# Mutating a minibinder against a heavy-metal-associated domain

The target is a heavy-metal-associated domain-containing protein from Eubacteriales, possibly just one domain of it.

Target sequence: MKAVLKVSGMNDSTDIREIQNVISEIEGIIASEVALKKKEVTIIYNNMYVELESIIGRIEDLGYTVI

Starting minibinder, 79 residues: SRPGFPEDAKEALREFFGRSLDGDSQVFPKDPEVAGIGIVKESLKEKLGEPVELSEEEKQIARELTKEVLAEVKALANQ

A model of the two together, with the target as the first chain:
């Protein structure tokens, strides 16, 4: 599965690092890319292991808003 | 292998890994070659509208193409 998430609250490399760290902990993530200028997080994942809603929840738990 | 697979796979890999030229960070919880296989599968699923399984030959092609594309992206990033 591929998802492109609009994520508000990402301002610098610290935010990127936090988001990438939490994503790297999730089983089923194949690849991710953070585009700070676009405020987008692109995720390739296996939906047999994880639901998109769970990924979004982990990001929002850090204090970001997923649009 | 299916017709046009190497070309389609390379395009999918270039699209994803090429985002690193505009993007700020990428992470691969697994080996980049494993990520490459997943990227190709998702791209084909989007084109065909149904889940895709790759043969062992197609997986090996995807691994080799991942190496090529990563080398291309790295070379461009150094310009």
């Amino acid at each position: 599965m591929k998802a492109v998430l609009k994520v508000s609250g990402m301002n610098d490399s610290t935010d990127i690092r936090e988001i990438q760290n939490v994503i790297s902990e999730i089983e089923g993530i194949i690849a991710s890319e953070v585009a700070l200028k676009k405020k987008e997080v692109t995720i390739i994942y296996n939906n047999m292991y994880v639901e998109l809603e769970s990924i979004i929840g982990r990001i929002e738990d850090l204090g970001y808003t997923v649009i | 292998s299916r017709p046009g697979f190497p070309e389609d796979a390379k395009e999918a890999l270039r699209e994803f890994f090429g985002r690193s030229l505009d993007g700020d960070s990428q992470v691969f919880p697994k080996d980049p070659e494993v990520a490459g296989i997943g990227i190709v599968k998702e791209s084909l699923k989007e084109k065909l509208g149904e889940p895709v399984e790759l043969s062992e030959e197609e997986k090996q092609i995807a691994r080799e193409l991942t190496k090529e594309v990563l080398a291309e992206v790295k070379a461009l990033a150094n310009q």

Every structure and outcome here is computed, and none is measured in the lab.

Round 1. The binder containing Arg19 to Lys is predicted to hold the target about as tightly as the starting design, our first incumbent. Arg19, in the binder's first helix, forms salt bridges with target Glu33 and Glu40 but also lies near the positive target Lys38. Lysine keeps the charge, which may explain the tie, although its pose is too uncertain to tell whether the bridges survive. The incumbent stays.

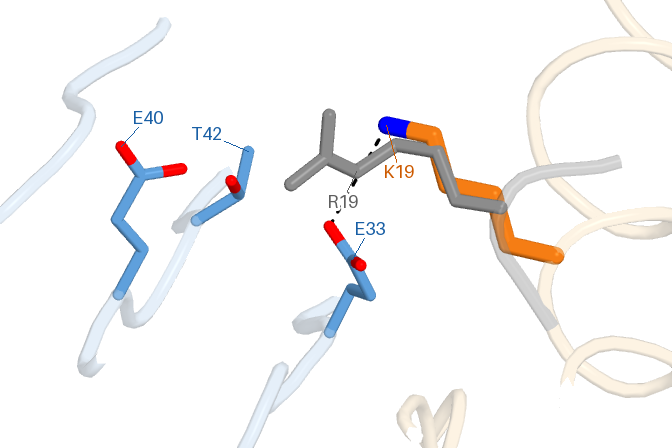
Binder Arg19 to Lys, with the old side chain in gray, the new one in orange, and target Glu33, Glu40 and Thr42 in blue. Here and below, any dashes link polar atoms that lie close in one sampled model; a bond that most other predictions lack is treated as absent in the text.

Round 2. Upon mutating Asp24 to Trp, Ser25 to Leu, Gln26 to Asn and Glu42 to Trp, the complex is expected to form less readily. In the incumbent, the binder's loop residue Asp24, strand residue Ser25 and second-helix residue Glu42 hydrogen-bond to the target backbone at Leu36, Val34 and Met1, respectively. Binder Gln26 only grazes the surface. Tryptophan cannot accept hydrogen bonds as a carboxylate does, a plausible cost, but the variant has no reliable pose and I can't single out one mutation.

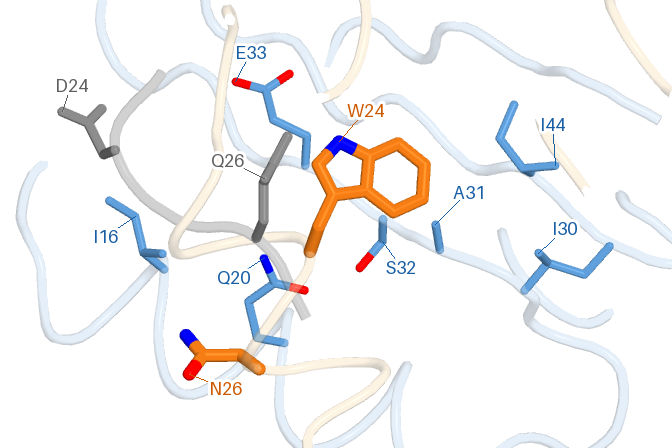
Binder Asp24 to Trp and Gln26 to Asn, laid onto the incumbent's pose, with target Ile16, Gln20, Ser32 and Glu33.

Round 3. Here's my read on Lys45 to Gln: probably no real difference in predicted affinity. Lys45, in the binder's second helix, just brushes target Met1, and the glutamine makes no lasting contact. Elsewhere, binder Arg19 comes near the like charge of target Lys2. There seems to be little at position 45 to lose, and we keep the incumbent.

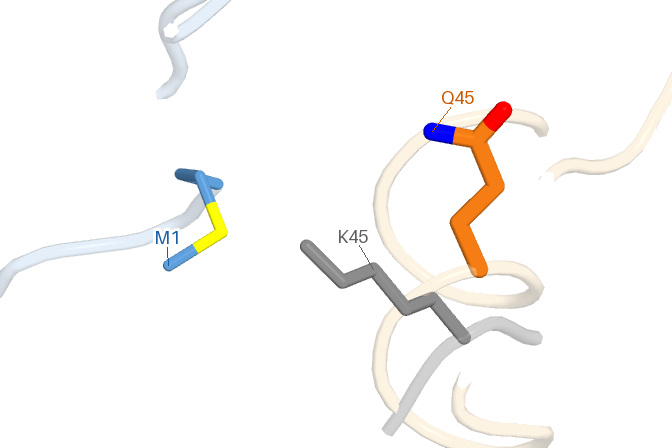
Binder Lys45 to Gln beside target Met1.

Round 4. If I had to sum up the prediction for Ala35 to Val with Glu46 to Gln in a word, it'd be worse. Both sit in the binder's second helix, where Ala35 rests against target Ile30 and Glu46 scarcely reaches target Lys2. Valine is bulkier and less comfortable in a helix than alanine, so it may spoil a close fit. That is a guess, since the mutations come together and the variant can't be placed with confidence.

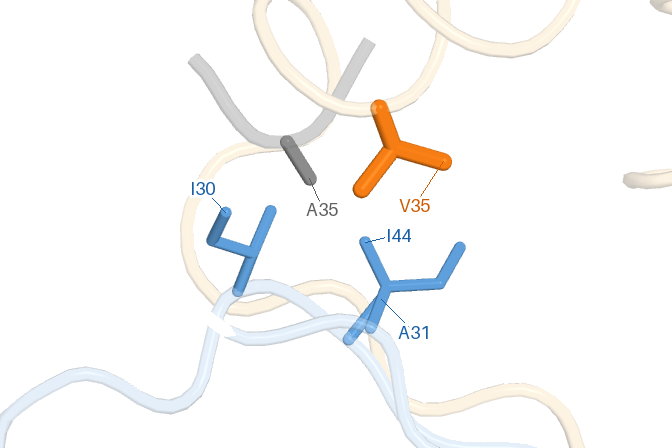
Binder Ala35 to Val with target Ile30, Ala31 and Ile44.

Round 5. The sequence containing Phe16 to Gln, Ser25 to Thr, Gln26 to Pro and Glu46 to Gln is predicted to bind more loosely. Phe16, in the binder's first helix, lies across the target strand at Ala31, Ser32 and Glu33, and glutamine gives up that broad aromatic surface. Proline also removes a backbone NH from the binder's strand, right beside the bond from binder Ser25 to target Val34. Either could hurt, but there is no dependable pose to check.

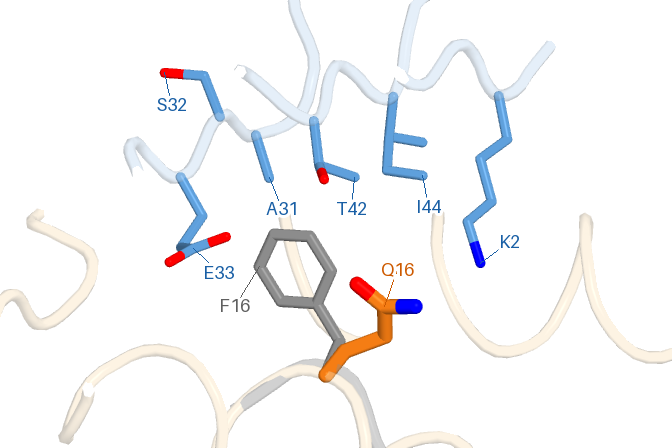
Binder Phe16 to Gln, laid onto the incumbent's pose, with target Ala31, Ser32, Glu33 and Ile44.

Round 6. With Glu15 to Met, Phe16 to Asp, Ser25 to Asn and Glu42 to Ile, the modelled complex forms less readily. Binder Glu15 has no stable contact to lose, while the other three all engage the target. Aspartate puts a charge where the ring covered the target strand, and the isoleucine side chain cannot hydrogen-bond to target Met1. The new arrangement is unresolved, so these remain suspects only.

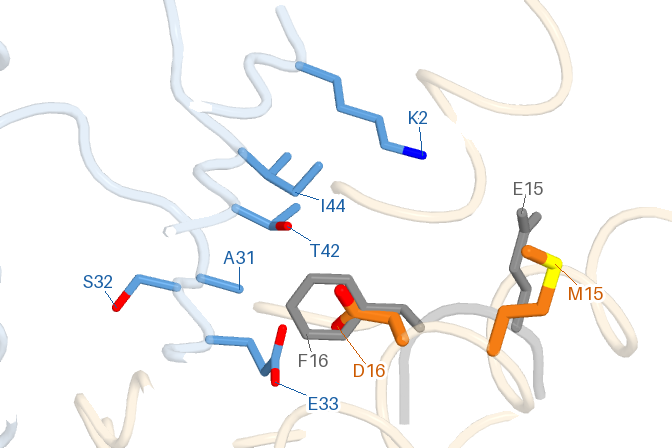
Binder Phe16 to Asp and Glu15 to Met, laid onto the incumbent's pose, with target Ala31, Ser32 and Glu33.

Round 7. My read on Gly38 to Phe with Glu42 to Pro is a probable loss in computed affinity. Binder Gly38 skims target Ile30 and Ile44, so a hydrophobic ring might seem a natural fit. But proline, one turn along the same helix, removes the side chain that bonds to target Met1 and may bend the helix. Without a trustworthy pose, I can't separate that from crowding by the ring.

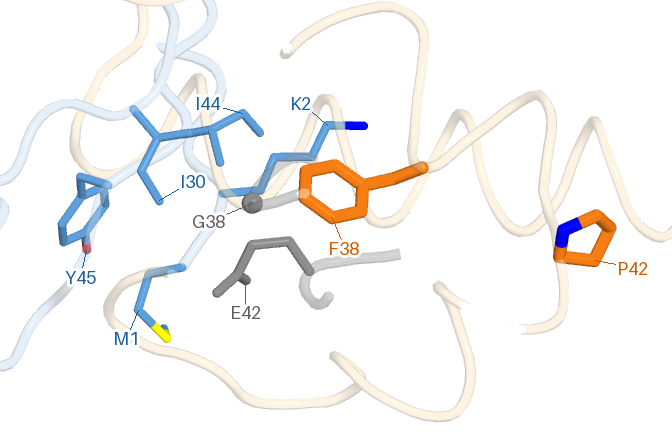
Binder Glu42 to Pro and Gly38 to Phe, laid onto the incumbent's pose, with target Met1, Lys2, Ile30 and Ile44.

Round 8. In a word, the prediction for Ala35 to Tyr is worse. This time the mutation stands alone, so the cost belongs to binder position 35. The alanine's methyl group sits against target Ile30, whereas the tyrosine variant finds no convincing placement. I infer that room is limited here, which also fits the valine in round 4. The starting design is still the incumbent.

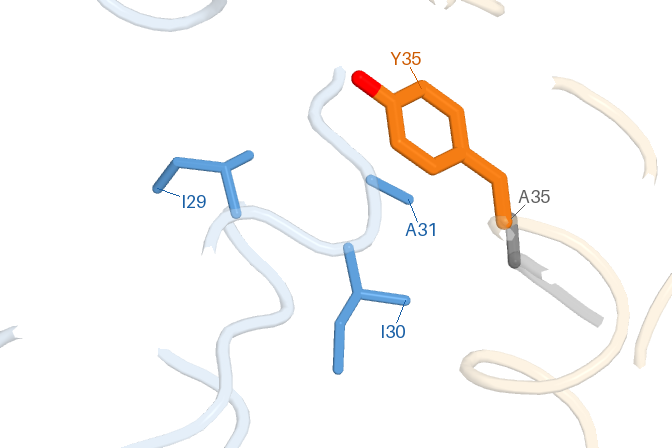
Binder Ala35 to Tyr with target Ile29, Ile30 and Ala31.

Round 9. The sequence containing Gly23 to Ala, Phe28 to Tyr, Pro29 to Arg and Ala35 to Val is modelled as a looser binder. In the incumbent, Gly23 has no steady partner, while Phe28 on the strand and Pro29 in the following loop make only glancing contact around target Ile30. The variant's contacts can't be read reliably. Enlarging binder Ala35 again accompanies a loss, though the other mutations could contribute.

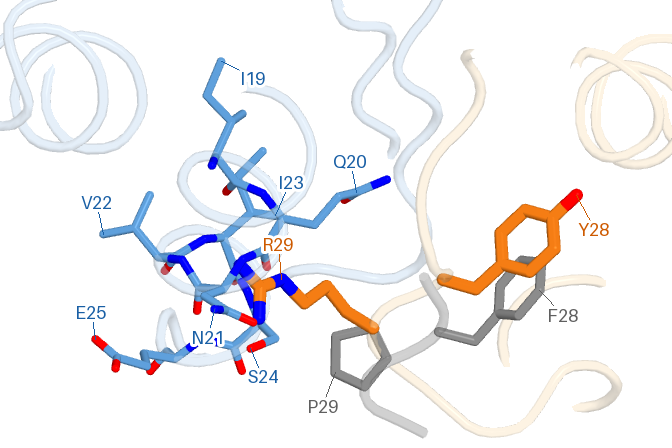
Binder Pro29 to Arg and Phe28 to Tyr, laid onto the incumbent's pose, with the target stretch from Ile19 to Glu25.

Round 10. Upon mutating Pro29 to Tyr, the complex is predicted to form far more readily. Where the proline hardly met target Ile30, the tyrosine settles against target Ala31. The effect spreads: binder Phe28 now leans on target Gln20, binder Lys30 hydrogen-bonds to the backbone of target Ser24, and binder Ile39 meets target Ile44, while binder Ala35 eases off target Ile30. An alanine on a target strand leaves space for a large ring, and removing proline may also let the binder's loop reseat itself. This becomes the incumbent.

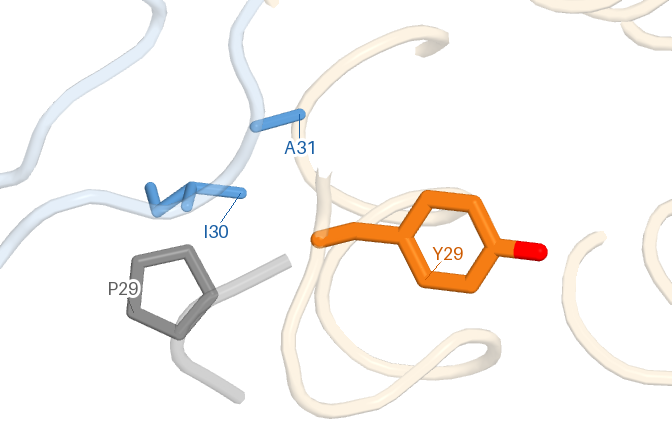
Binder Pro29 to Tyr, with the old binder laid onto the new pose, beside target Ile30 and Ala31.

Round 11. Here's my read on Arg19 to Lys with Gln26 to His: probably a gain in predicted affinity. By now binder Gln26 lies against target Ile16 and pairs its backbone with target Val34, and histidine preserves both contacts. Binder Lys19 still touches target Glu33, losing the arginine's salt bridge but also its closeness to target Lys38. Less repulsion or a better-fitting ring could be responsible. Lysine alone was neutral in round 1, but on a different incumbent, so the credit stays open. Both mutations go forward.

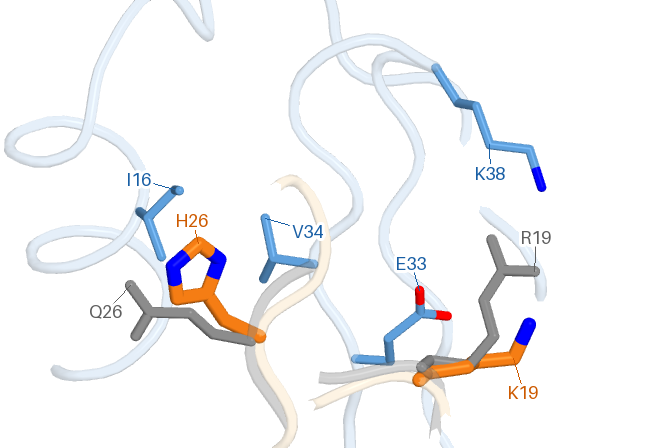
Binder Gln26 to His and Arg19 to Lys with target Ile16, Glu33, Val34 and Lys38.

Round 12. If I had to sum up Lys10 to Leu, Val27 to Leu, Gly38 to Glu and Lys74 to Glu, the computed verdict would be better. Binder positions 10 and 74 stay clear of the target, and Leu27 lies against target Glu33 as the valine did. Binder Glu38 now rests on target Ile30, perhaps through its nonpolar stem, and should suit a helix better than glycine. Elsewhere, the backbone of binder His26 gains a hydrogen bond to target Gln20, and binder Phe28 reaches target Ile29. In exchange, binder Phe16 leaves target Ile44, binder Lys30 loses its hold on target Ser24, and binder Lys19 approaches target Lys38. No one mutation can claim the gain, and all four enter the incumbent.

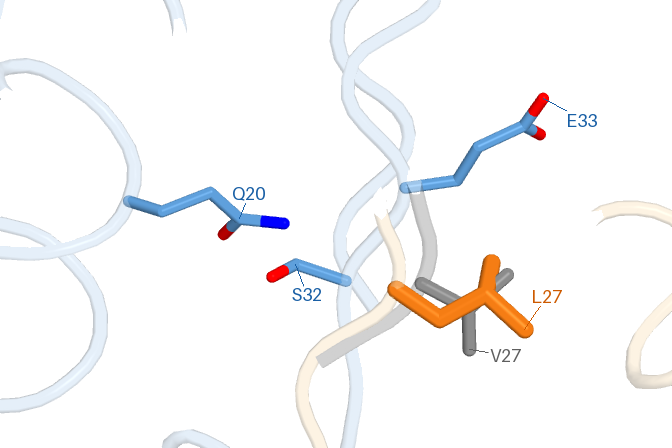
Binder Val27 to Leu with target Gln20, Ser32 and Glu33.

Round 13. The sequence containing Val34 to Ile is predicted to bind with essentially unchanged tightness. This position in the binder's second helix only grazes target Ile30, before and after. The extra carbon apparently buries nothing useful, even beside a hydrophobic residue, so the incumbent keeps its valine.

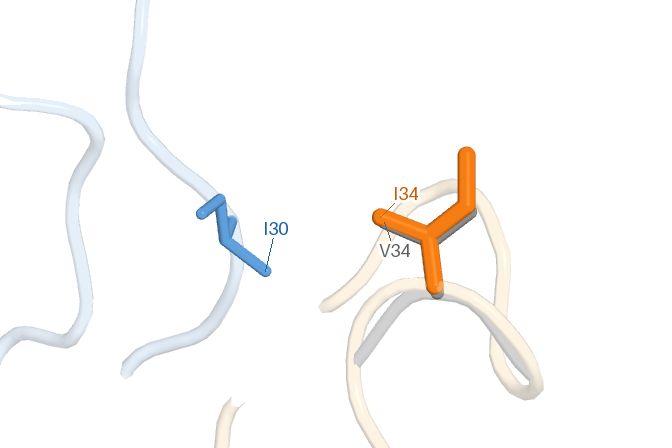
Binder Val34 to Ile beside target Ile30.

Round 14. With Lys19 to Glu and Ser25 to Asp, the complex is expected to form far less readily. Both original residues touch target Glu33, and the serine hydrogen-bonds to it. Now binder Glu19 sets a negative charge beside that carboxylate, while binder Asp25 gives up the bond and forms a salt bridge with target Arg17. Next door, binder Asp24 loses its hydrogen bonds and packing with target Leu36. My inference is that the added acids displace this stretch of the binder, at a cost the new bridge can't repay. Neither is kept.

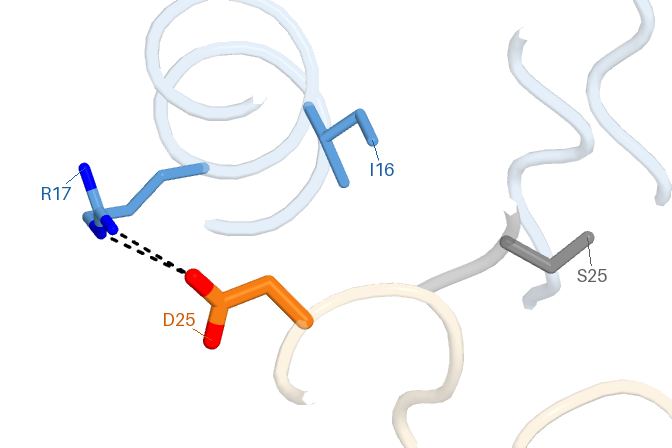
Binder Ser25 to Asp, with the old binder laid onto the new pose, beside target Ile16 and Arg17.

Round 15. My read on Phe16 to Tyr is a probable loss in modelled affinity. The phenylalanine sits against target Ala31, and tyrosine trades that contact for a hydrogen bond to the backbone of target Ser32. Binder Lys19 even gains a salt bridge with target Glu33. Why isn't that enough? Polar groups must shed water to pair up, so the new bonds may be worth less than the lost nonpolar fit. Phe16 stays.

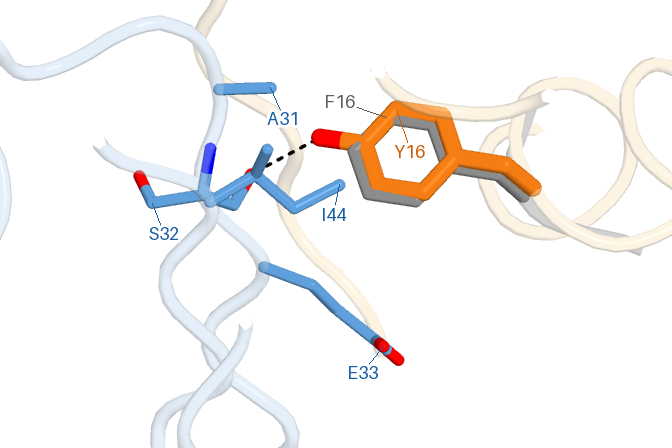
Binder Phe16 to Tyr with target Ala31, Ser32, Glu33 and Ile44.

Round 16. In a word, the prediction for Glu46 to Gln is neutral. In this incumbent, binder Glu46 has a salt bridge with target Lys2, and glutamine leaves only a faint contact. The bridge seems to contribute little, as is common for ion pairs open to water. The incumbent is unchanged.

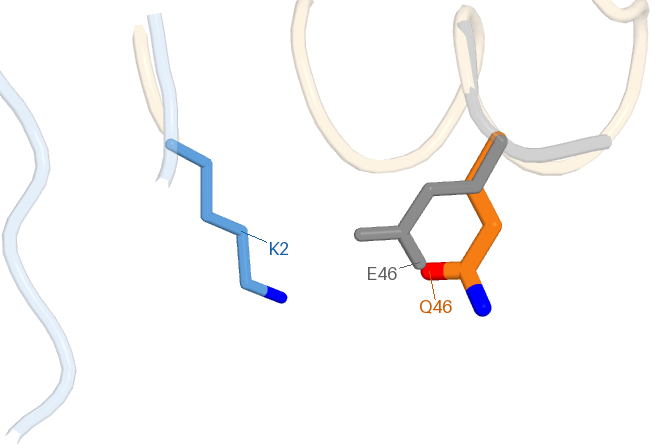
Binder Glu46 to Gln beside target Lys2.

Round 17. The sequence containing Ala35 to Glu and Glu38 to Tyr is predicted to bind much more loosely. Binder Ala35 lightly touches target Ile30 and Ala31, and binder Glu38 lies against that same isoleucine. Enlarging both may crowd this nonpolar patch, though no clear pose emerges to confirm it. That would fit the earlier losses with bigger residues at position 35 and with a ring at 38.

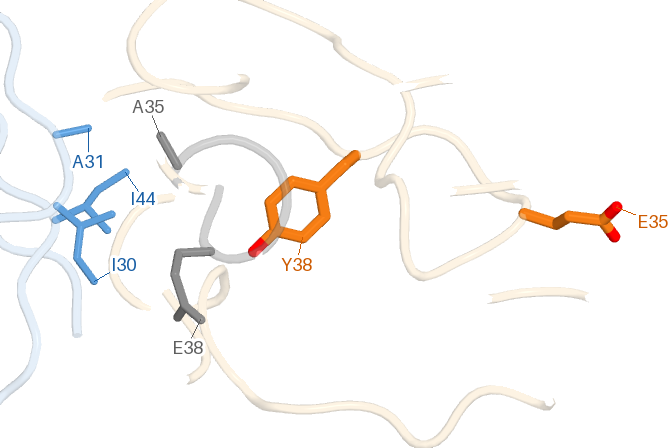
Binder Glu38 to Tyr and Ala35 to Glu, laid onto the incumbent's pose, with target Ile30, Ala31 and Ile44.

Round 18. Upon mutating Phe16 to Tyr and Glu42 to Lys, the modelled complex forms much less readily. Binder Glu42 hydrogen-bonds to the backbone of target Met1 and lies against both that residue and target Lys2. The tyrosine alone cost less in round 15, which suggests that the lysine adds harm. Losing the acceptor and putting a positive charge by target Lys2 would explain it, but the variant's geometry is uncertain.

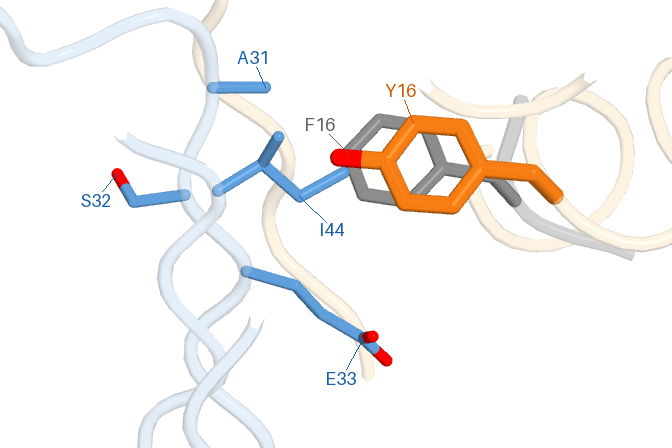
Binder Phe16 to Tyr near target Ala31, Ser32, Glu33 and Ile44.

Round 19. Here's my read on Lys30 to Ile with Glu42 to Pro: probably a large loss in predicted affinity. The binder's loop residue Lys30 now only brushes target Ser24 and Ile30, so it has little contact to surrender. I suspect the proline, which removes the side chain holding target Met1 and tends to disrupt helices. As in round 7, though, it doesn't come alone, and the complex has no settled pose.

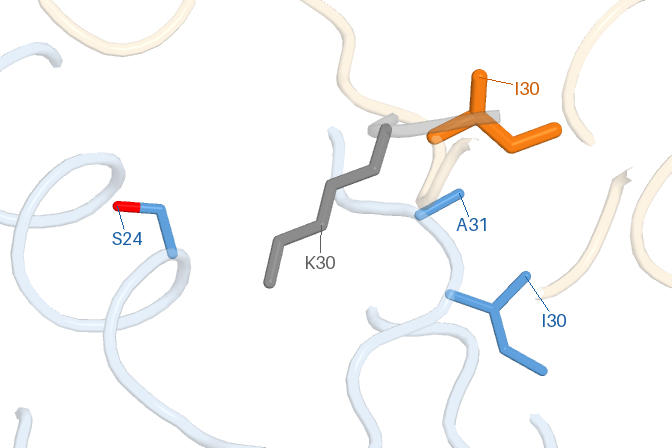
Binder Lys30 to Ile with target Ser24, Ile30 and Ala31.

The best design, then, is the incumbent from round 12. It carries Lys10 to Leu, Arg19 to Lys, Gln26 to His, Val27 to Leu, Pro29 to Tyr, Gly38 to Glu and Lys74 to Glu. Its interface is confidently modelled, and it is predicted to bind far better than the starting design.

Final sequence: SRPGFPEDALEALREFFGKSLDGDSHLFYKDPEVAGIEIVKESLKEKLGEPVELSEEEKQIARELTKEVLAEVEALANQ

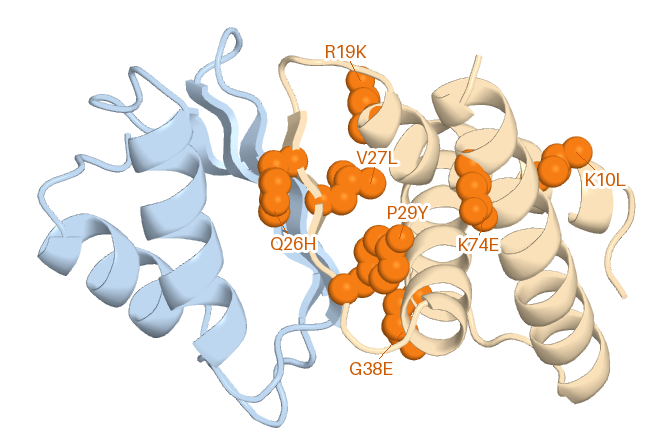
The whole final complex, with the target in pale blue, the binder in pale orange, and side chains that differ from the start as orange spheres.

So what does this target want? The predictions favor a binder that pairs with its backbone, through binder Asp24, His26 and Phe28 opposite target Leu36, Val34 and Ser32. The two rings also reach the target helix between Ile16 and Ser24. Around target Ala31, the predictions favor aromatic packing from binder Phe16 and Tyr29, the latter being the clearest single gain. Target Glu33 is met by a hydrogen-bonding serine at binder position 25, a leucine at 27 and a lysine at 19. On the binder's second helix, Glu38 and Ile39 cover target Ile30 and Ile44, while Glu42 offers an acceptor to the backbone of target Met1.

The predictions argue against bulk at binder position 35 and an added hydroxyl at 16. Less directly, from combined mutations, they argue against acids at 19 and 25 together, and against replacing Glu42. They favor keeping the backbone pairing and close nonpolar fit over trading either for a new salt bridge.